# Nanobody design against a Thermoprotei nucleotidyltransferase domain protein

The target was a nucleotidyltransferase domain-containing protein from a Thermoprotei archaeon.

Target sequence: MMTEFKYYELNEEEKKYILKKLREILSIEEEIVFAYVHGGFIERSFFRDIDVAVWIKSLEKAFYYTVNYSVKLEIKIGYPVDVHVLNEAPLSFRYHVFTRGKLLFSKDEYLRSLIVNTTIREYLDFKLLEKLVLKESTRVRRS

Starting nanobody, numbered sequentially: QVQLVESGGGLVQPGRSLRLSCAASGYTLSRFRSAWYRQAPGKQRELVASINVDGRTYYADSVKGRFTISRDNGKNTVYLQMNSLKPEDTAVYYCNVFLDKYWGQGTQVTVSS

This is the structural model for those sequences.
């Protein structure tokens, strides 16, 4: 018994059903261009919440989706749901959502592909630069 | 197999109370969201109240303050306490578990003088 943790456990069929309902609910939102699920819900049999990442048309609505819409989803789904807005999220967050997450739906595949490819390229370039800066710092210190 | 059996409906006068029960078998209610929906003649089915897996509740504006959803995990039963009933509450009430997957057959609530 895992009374020390607030984890939920669902089998694969139950998770697929929830993903189907999330896709249906989220796709109704005209503001949401595409959405992913990421984190423990898709990676393991147990999870603390359902992490949803969305790309929205109007950035001024980011607070609404992060706060109010998260509550609306929790009411409908019955588990805690955390909605994150991708548009201005940190580069590493977007990279991990796109490479480890699961696409729920997309209304504009051209835009999504562009954003995903750009994010991956920028992240890998950042990691290469970070590695080179560390290497240069170590070499100068030894000299 | 999952079975949901509602009980507690009936005919009552305005201002009175009823308590609906939904007993589940073949399924552990505490693992999922439980909800009560209602459908009046000629209207679409609407959410009345829900309780999620961590016990957090939601109520439609039309019933807020008058209805209370609760769950007894030991009895595997979800309840709807309906106070201060109005004629507008007349409907068939359905127990629902796991989003829109499992439904009871419904129990009639009629509020009239």
């Amino acid at each position: 018994m895992m009374t020390e943790f607030k984890y939920y456990e669902l089998n694969e069929e139950e998770k697929k059903y929830i993903l189907k309902k999330l896709r249906e609910i989220l796709s109704i939102e005209e503001e949401i261009v595409f959405a992913y699920v990421h984190g423990g819900f898709i990676e393991r049999s147990f999870f603390r919440d359902i992490d949803v990442a969305v790309w929205i048309k109007s950035l001024e609505k980011a607070f609404y989706y992060t706060v109010n819409y998260s509550v609306k989803l929790e009411i409908k789904i019955g588990y805690p749901v955390d909605v994150h807005v991708l548009n201005e999220a940190p580069l590493s967050f977007r990279y991990h959502v796109f490479t480890r997450g699961k696409l729920l739906f997309s209304k504009d595949e051209y835009l999504r592909s562009l954003i995903v490819n750009t994010t991956i390229r920028e992240y890998l370039d950042f990691k290469l630069l970070e590695k080179l800066v560390l290497k240069e710092s170590t070499r100068v210190r030894r000299s | 197999q999952v079975q949901l059996v509602e009980s507690g409906g009936g005919l009552v006068q305005p201002g009175r109370s009823l308590r609906l029960s939904c007993a589940a078998s073949g399924y552990t209610l505490s693992r999922f969201r439980s909800a009560w929906y209602r459908q009046a003649p000629g209207k679409q089915r609407e959410l009345v109240a829900s309780i999620n897996v961590d016990g957090r509740t939601y109520y439609a504006d039309s019933v807020k303050g008058r209805f209370t959803i609760s769950r007894d995990n030991g009895k595997n039963t979800v309840y709807l306490q309906m106070n201060s009933l109005k004629p507008e509450d007349t409907a068939v009430y359905y127990c629902n578990v796991f989003l829109d997957k499992y439904w009871g057959q419904g129990t009639q609530v009629t509020v009239s003088s």

All structures and binding outcomes here were computed, and none was checked by experiment.

## Step 1: N52T

The binder's Asn52, in CDR2, hydrogen-bonded to target Glu74 and rested against Gly78. Seemingly, the N52T variant's predicted affinity was higher than the starting design's. Thr52 lay against both residues without the hydrogen bond, and binder Asp54 gained a salt bridge to target Lys6. The branched threonine may have settled the loop more favorably. The swap was kept.

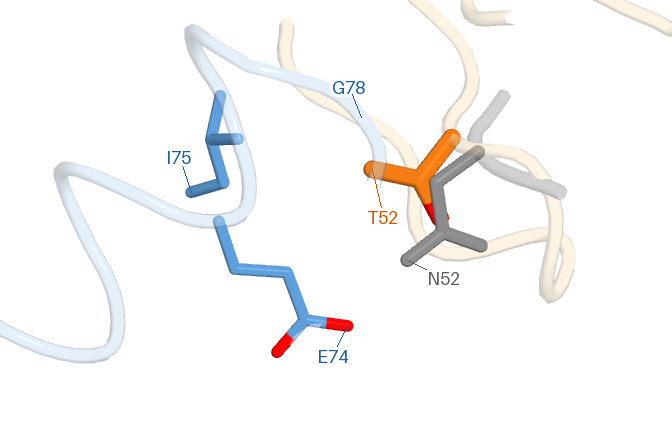
N52T near target Glu74, Ile75 and Gly78, with the old side chain gray, the new one orange and target residues blue. Dashes in these pictures mark polar contacts in a single prediction; some don't hold up in repeat predictions, and the text doesn't count them.

## Step 2: K101E

Binder Lys101, in CDR3, leaned on target Tyr17. With K101E, modelled affinity worsened sharply, and the swap was dropped. No reliable binding geometry emerged. The charge reversal probably put an acid too near Glu13 and Glu14, on the same target helix as Tyr17.

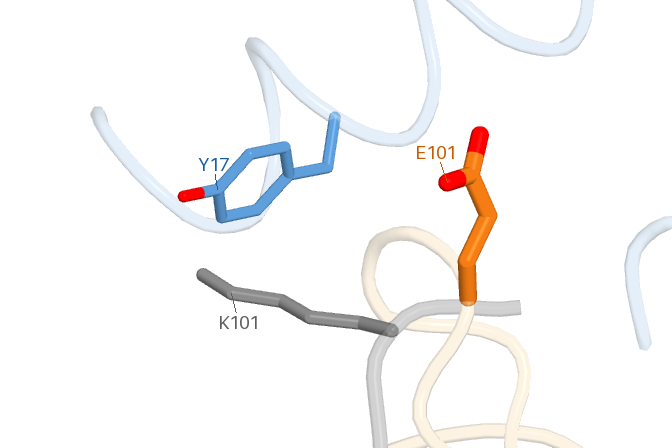
K101E beside target Tyr17.

## Step 3: R33Y

In CDR1, binder Arg33 hydrogen-bonded to the target backbone at Ile75 and Lys76 and touched Ile77 and Gly78. For R33Y, the computed result was a large loss relative to the running best, so arginine stayed. The variant could not be placed with confidence. Arginine can donate several hydrogen bonds to the exposed carbonyls at a helix end, which a rigid tyrosine likely could not match.

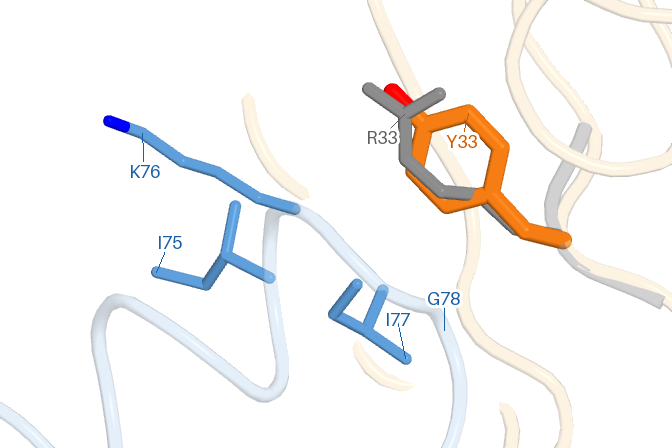
R33Y with target Ile75, Lys76, Ile77 and Gly78.

## Step 4: V53S, D54S and D100T

Binder Val53 sat against target Tyr8 and Tyr79, with a backbone hydrogen bond to Gly78. Binder Asp54 paired with target Lys6 and hydrogen-bonded to Tyr8, though it lay near the similarly charged Glu74. Binder Asp100 engaged target Tyr17 and Lys21.

Introducing the three swaps greatly lowered predicted affinity, and none was retained. The model found no dependable arrangement. Removing two salt bridges and a hydrophobic contact was plausibly too much, but no single swap could be blamed.

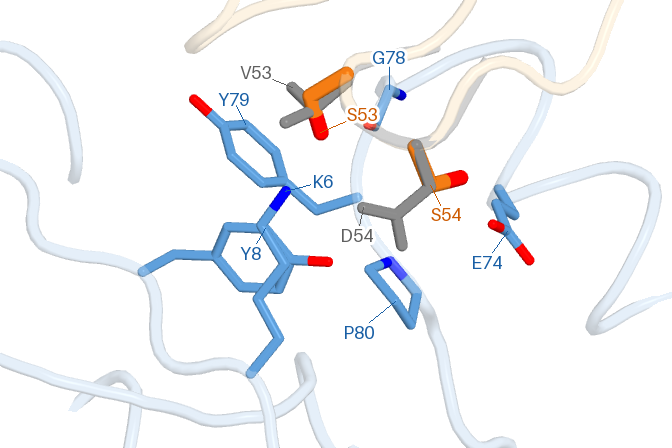
V53S and D54S, laid onto the earlier design's pose, with target Lys6, Tyr8, Glu74, Gly78, Tyr79 and Pro80.

## Step 5: F32M

Binder Phe32, in CDR1, rested on target Leu10 and Glu14. It was changed to methionine, and the expected outcome was a steep decline in binding. Met32 kept both contacts and added target Tyr79, while binder Tyr27 gained a hydrogen bond to target Glu14. These contacts did not explain the loss, and the swap was discarded.

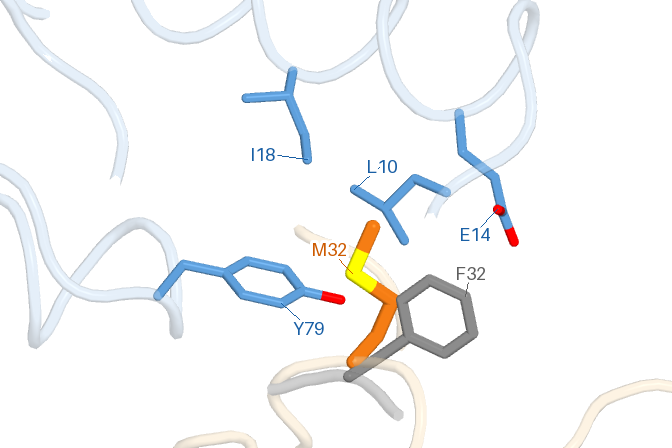
F32M among target Leu10, Glu14, Ile18 and Tyr79.

## Step 6: F32V

The same Phe32, against target Leu10 and Glu14, became valine. The swap looked roughly neutral for predicted binding, and the running best was unchanged. Val32 only grazed target Tyr79, but binder Tyr27 hydrogen-bonded to target Glu14 and binder Asp54 settled against target Tyr8. Methionine had made more contact and fared far worse, so the ring's direct contacts were apparently not decisive.

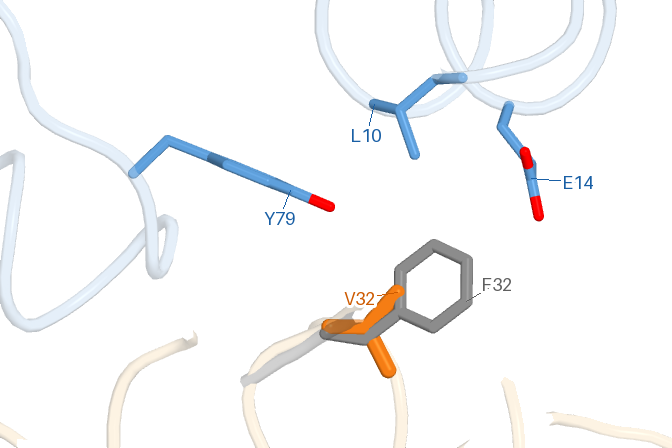
F32V with target Leu10, Glu14 and Tyr79.

## Step 7: L99V

Binder Leu99, in CDR3, touched target Tyr17, Ile18, Lys21 and Ile77. The L99V variant's predicted affinity was higher than that of the running best, and it was carried forward. Val99 retained only Lys21 and Ile77. However, binder Lys101 gained a backbone hydrogen bond to target Tyr17, and binder Asp54 lay against target Tyr8. The shorter side chain may have let CDR3 sit closer to the helix.

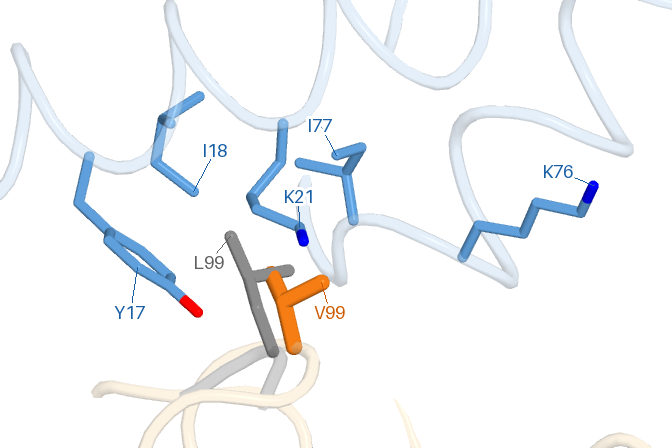
L99V with target Tyr17, Ile18, Lys21, Lys76 and Ile77.

## Step 8: K101A

Binder Lys101 now met target Tyr17 through both packing and its backbone. K101A worsened computed affinity considerably and was rejected. Ala101 preserved both interactions, so the contacts gave no explanation. Together with K101E, the result suggested that a long, positive side chain mattered near this acidic part of the target.

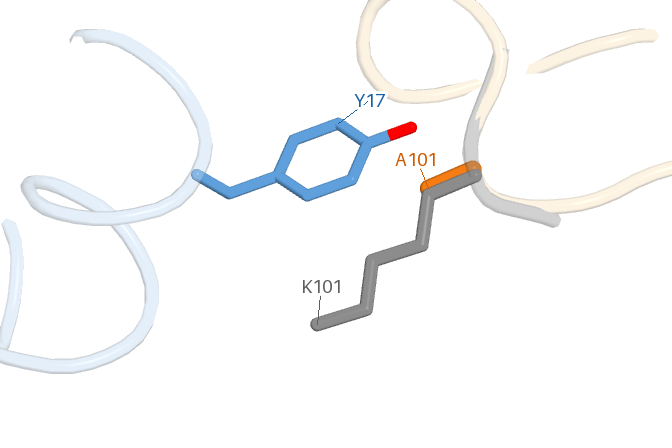
K101A beside target Tyr17.

## Step 9: F98Y

Binder Phe98, in CDR3, nestled against target Glu14, Tyr17 and Ile18. For F98Y, the prediction was a large loss of binding, and phenylalanine stayed. Tyr98 touched only Tyr17. Binder Arg31 lost its hydrogen bond to the target's Glu9 backbone, and binder Arg33 left target Ile77, although binder Phe32 and Val99 picked up target Tyr79 and Tyr17, respectively. The added hydroxyl probably did not fit this partly hydrophobic site and shifted the binder.

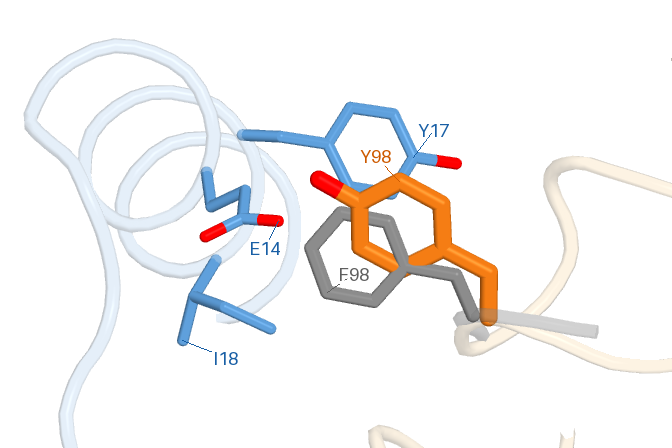
F98Y with target Glu14, Tyr17 and Ile18.

## Step 10: F32S

In the running best, binder Phe32 now touched only target Glu14. Introducing F32S lowered modelled affinity, and it was not kept. Ser32 just brushed target Tyr79. Binder Arg31, Arg33 and Thr52 lost contacts with target Glu9, Ile77 and Glu74, respectively. Since valine had been tolerated earlier but methionine had not, a ring or branched hydrophobic side chain here may have helped to shape CDR1.

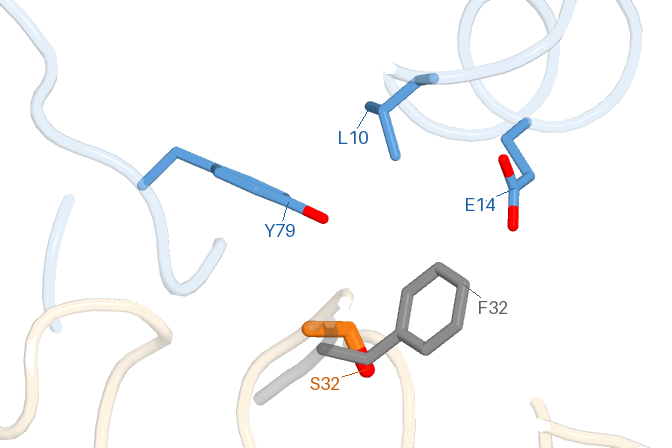
F32S with target Leu10, Glu14 and Tyr79.

## Step 11: D100N

Binder Asp100, in CDR3, hydrogen-bonded to target Tyr17 and formed a salt bridge with Lys21. The change to asparagine brought a severe decline in predicted binding and was abandoned. Asn100 made only faint contact with Tyr17. Binder Val99 gained a backbone hydrogen bond to that tyrosine, while binder Asp54 lost its packing against target Tyr8. Asparagine is nearly the same size as aspartate, which pointed to the missing charge.

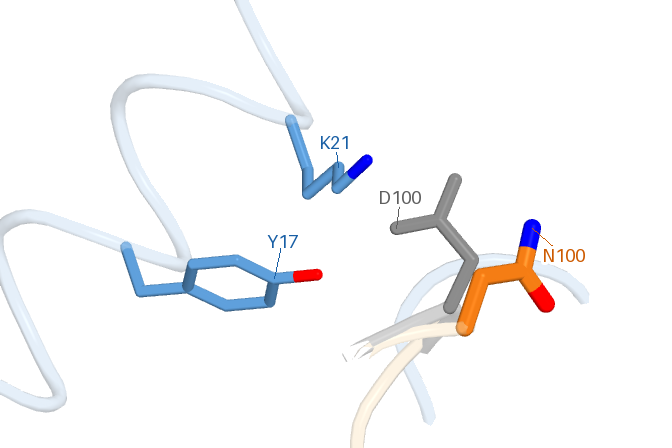
D100N with target Tyr17 and Lys21.

## Step 12: R33H, D54R and F98I

Binder Arg33 held the target backbone at Ile75 and Lys76, binder Asp54 engaged target Lys6 and Tyr8, and binder Phe98 lay on target Glu14, Tyr17 and Ile18. Together, the swaps seemed to hurt predicted binding badly, and all were dropped. No trustworthy complex was obtained. Histidine's shorter reach, a positive charge facing Lys6 and the missing phenyl ring were all possible causes, but their effects could not be separated.

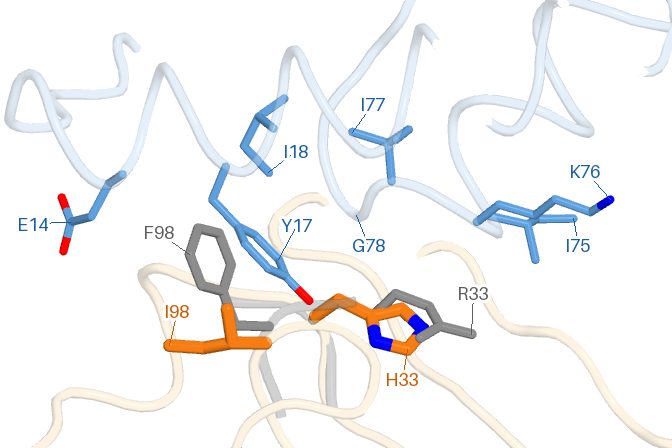
R33H and F98I with target Glu14, Tyr17, Ile18 and Ile75 through Gly78.

## Step 13: D100S

Binder Asp100, still bonded to target Tyr17 and Lys21, became serine. The variant's computed affinity was far lower than that of the running best, so aspartate remained. Ser100 scarcely reached either partner, and a new backbone hydrogen bond from binder Val99 to target Tyr17 evidently did not compensate. As with asparagine, a neutral polar group seemed unable to replace the carboxylate.

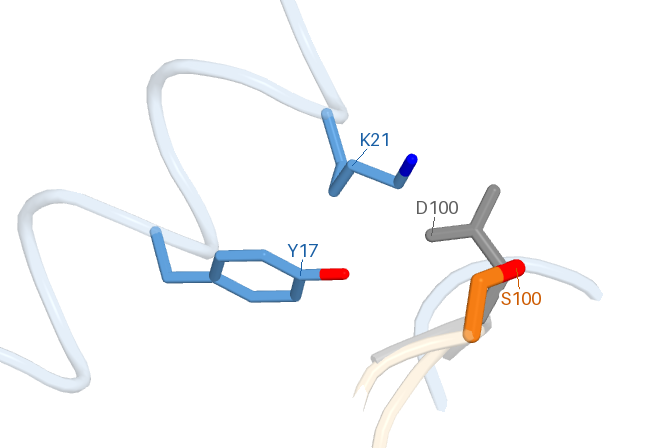
D100S with target Tyr17 and Lys21.

## Step 14: G55R, R56I and K101R

In CDR2, binder Gly55 had no lasting target contact, and binder Arg56 formed a salt bridge with target Glu74. Binder Lys101 lay on target Tyr17. With all three swapped, predicted affinity improved, and the variant became the running best.

Arg55 stayed clear of the target, and Ile56 rested against Glu74 in place of the salt bridge. Arg101 kept the Tyr17 interactions and added a salt bridge to target Glu13. That fitted the apparent preference for positive charge at 101, but no swap was tested alone, so none could take the credit.

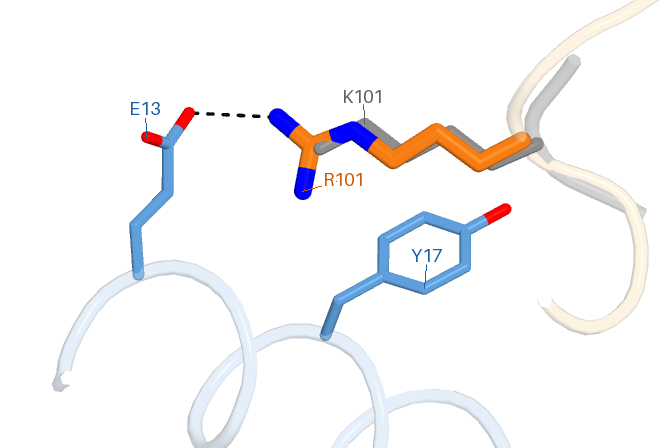
K101R with target Glu13 and Tyr17.

## Step 15: Y27D

Binder Tyr27, in CDR1, only skimmed target Glu14. For Y27D, the modelled result was near parity with the running best, and the swap was not adopted. Asp27 placed a negative charge near Glu14, but this peripheral position was perhaps exposed enough for water to soften the repulsion.

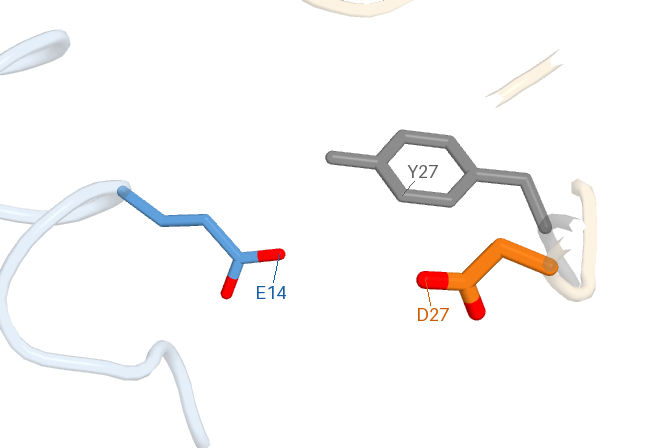
Y27D beside target Glu14.

## The best design

The best design came from step 14 and carried N52T, G55R, R56I, L99V and K101R. Its interface was modelled with confidence, and its predicted binding was far better than the starting design's.

Final sequence: QVQLVESGGGLVQPGRSLRLSCAASGYTLSRFRSAWYRQAPGKQRELVASITVDRITYYADSVKGRFTISRDNGKNTVYLQMNSLKPEDTAVYYCNVFVDRYWGQGTQVTVSS

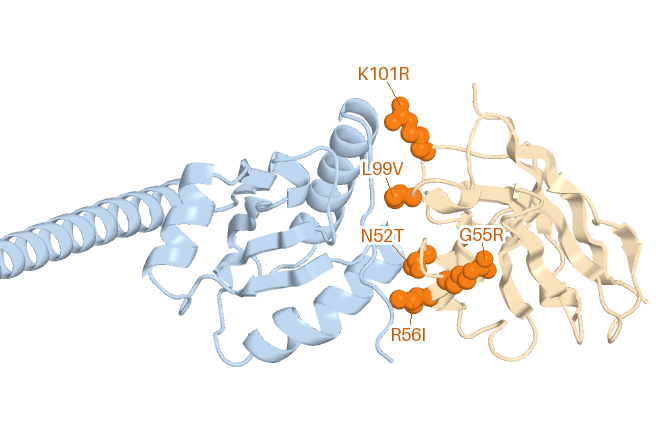
The final complex, with the target pale blue, the binder pale orange and the side chains that differ from the start as orange spheres.

## What this target wants from a binder

Along the target helix spanning Glu13 to Lys21, the predictions favored a CDR3 with phenylalanine at 98, a compact valine at 99, aspartate at 100 facing target Lys21, and a long, positive side chain at 101 near target Glu13 and Tyr17.

In CDR1, they favored arginine at 33 for the target's Ile75 and Lys76 backbone, and phenylalanine or valine at 32. Binder Arg31 engaged target Glu9, Glu14 and Tyr79, but was never varied.

In CDR2, threonine was preferred to asparagine at 52. Binder Val53 and Asp54 covered target Lys6, Tyr8 and Tyr79, though they were changed only in combinations, and the untested Tyr58 lay on target Ile75. Polar bonds to target Glu74 appeared dispensable.

The predictions argued against neutralizing binder position 100, placing alanine or glutamate at 101, tyrosine at 33 or 98, and methionine or serine at 32.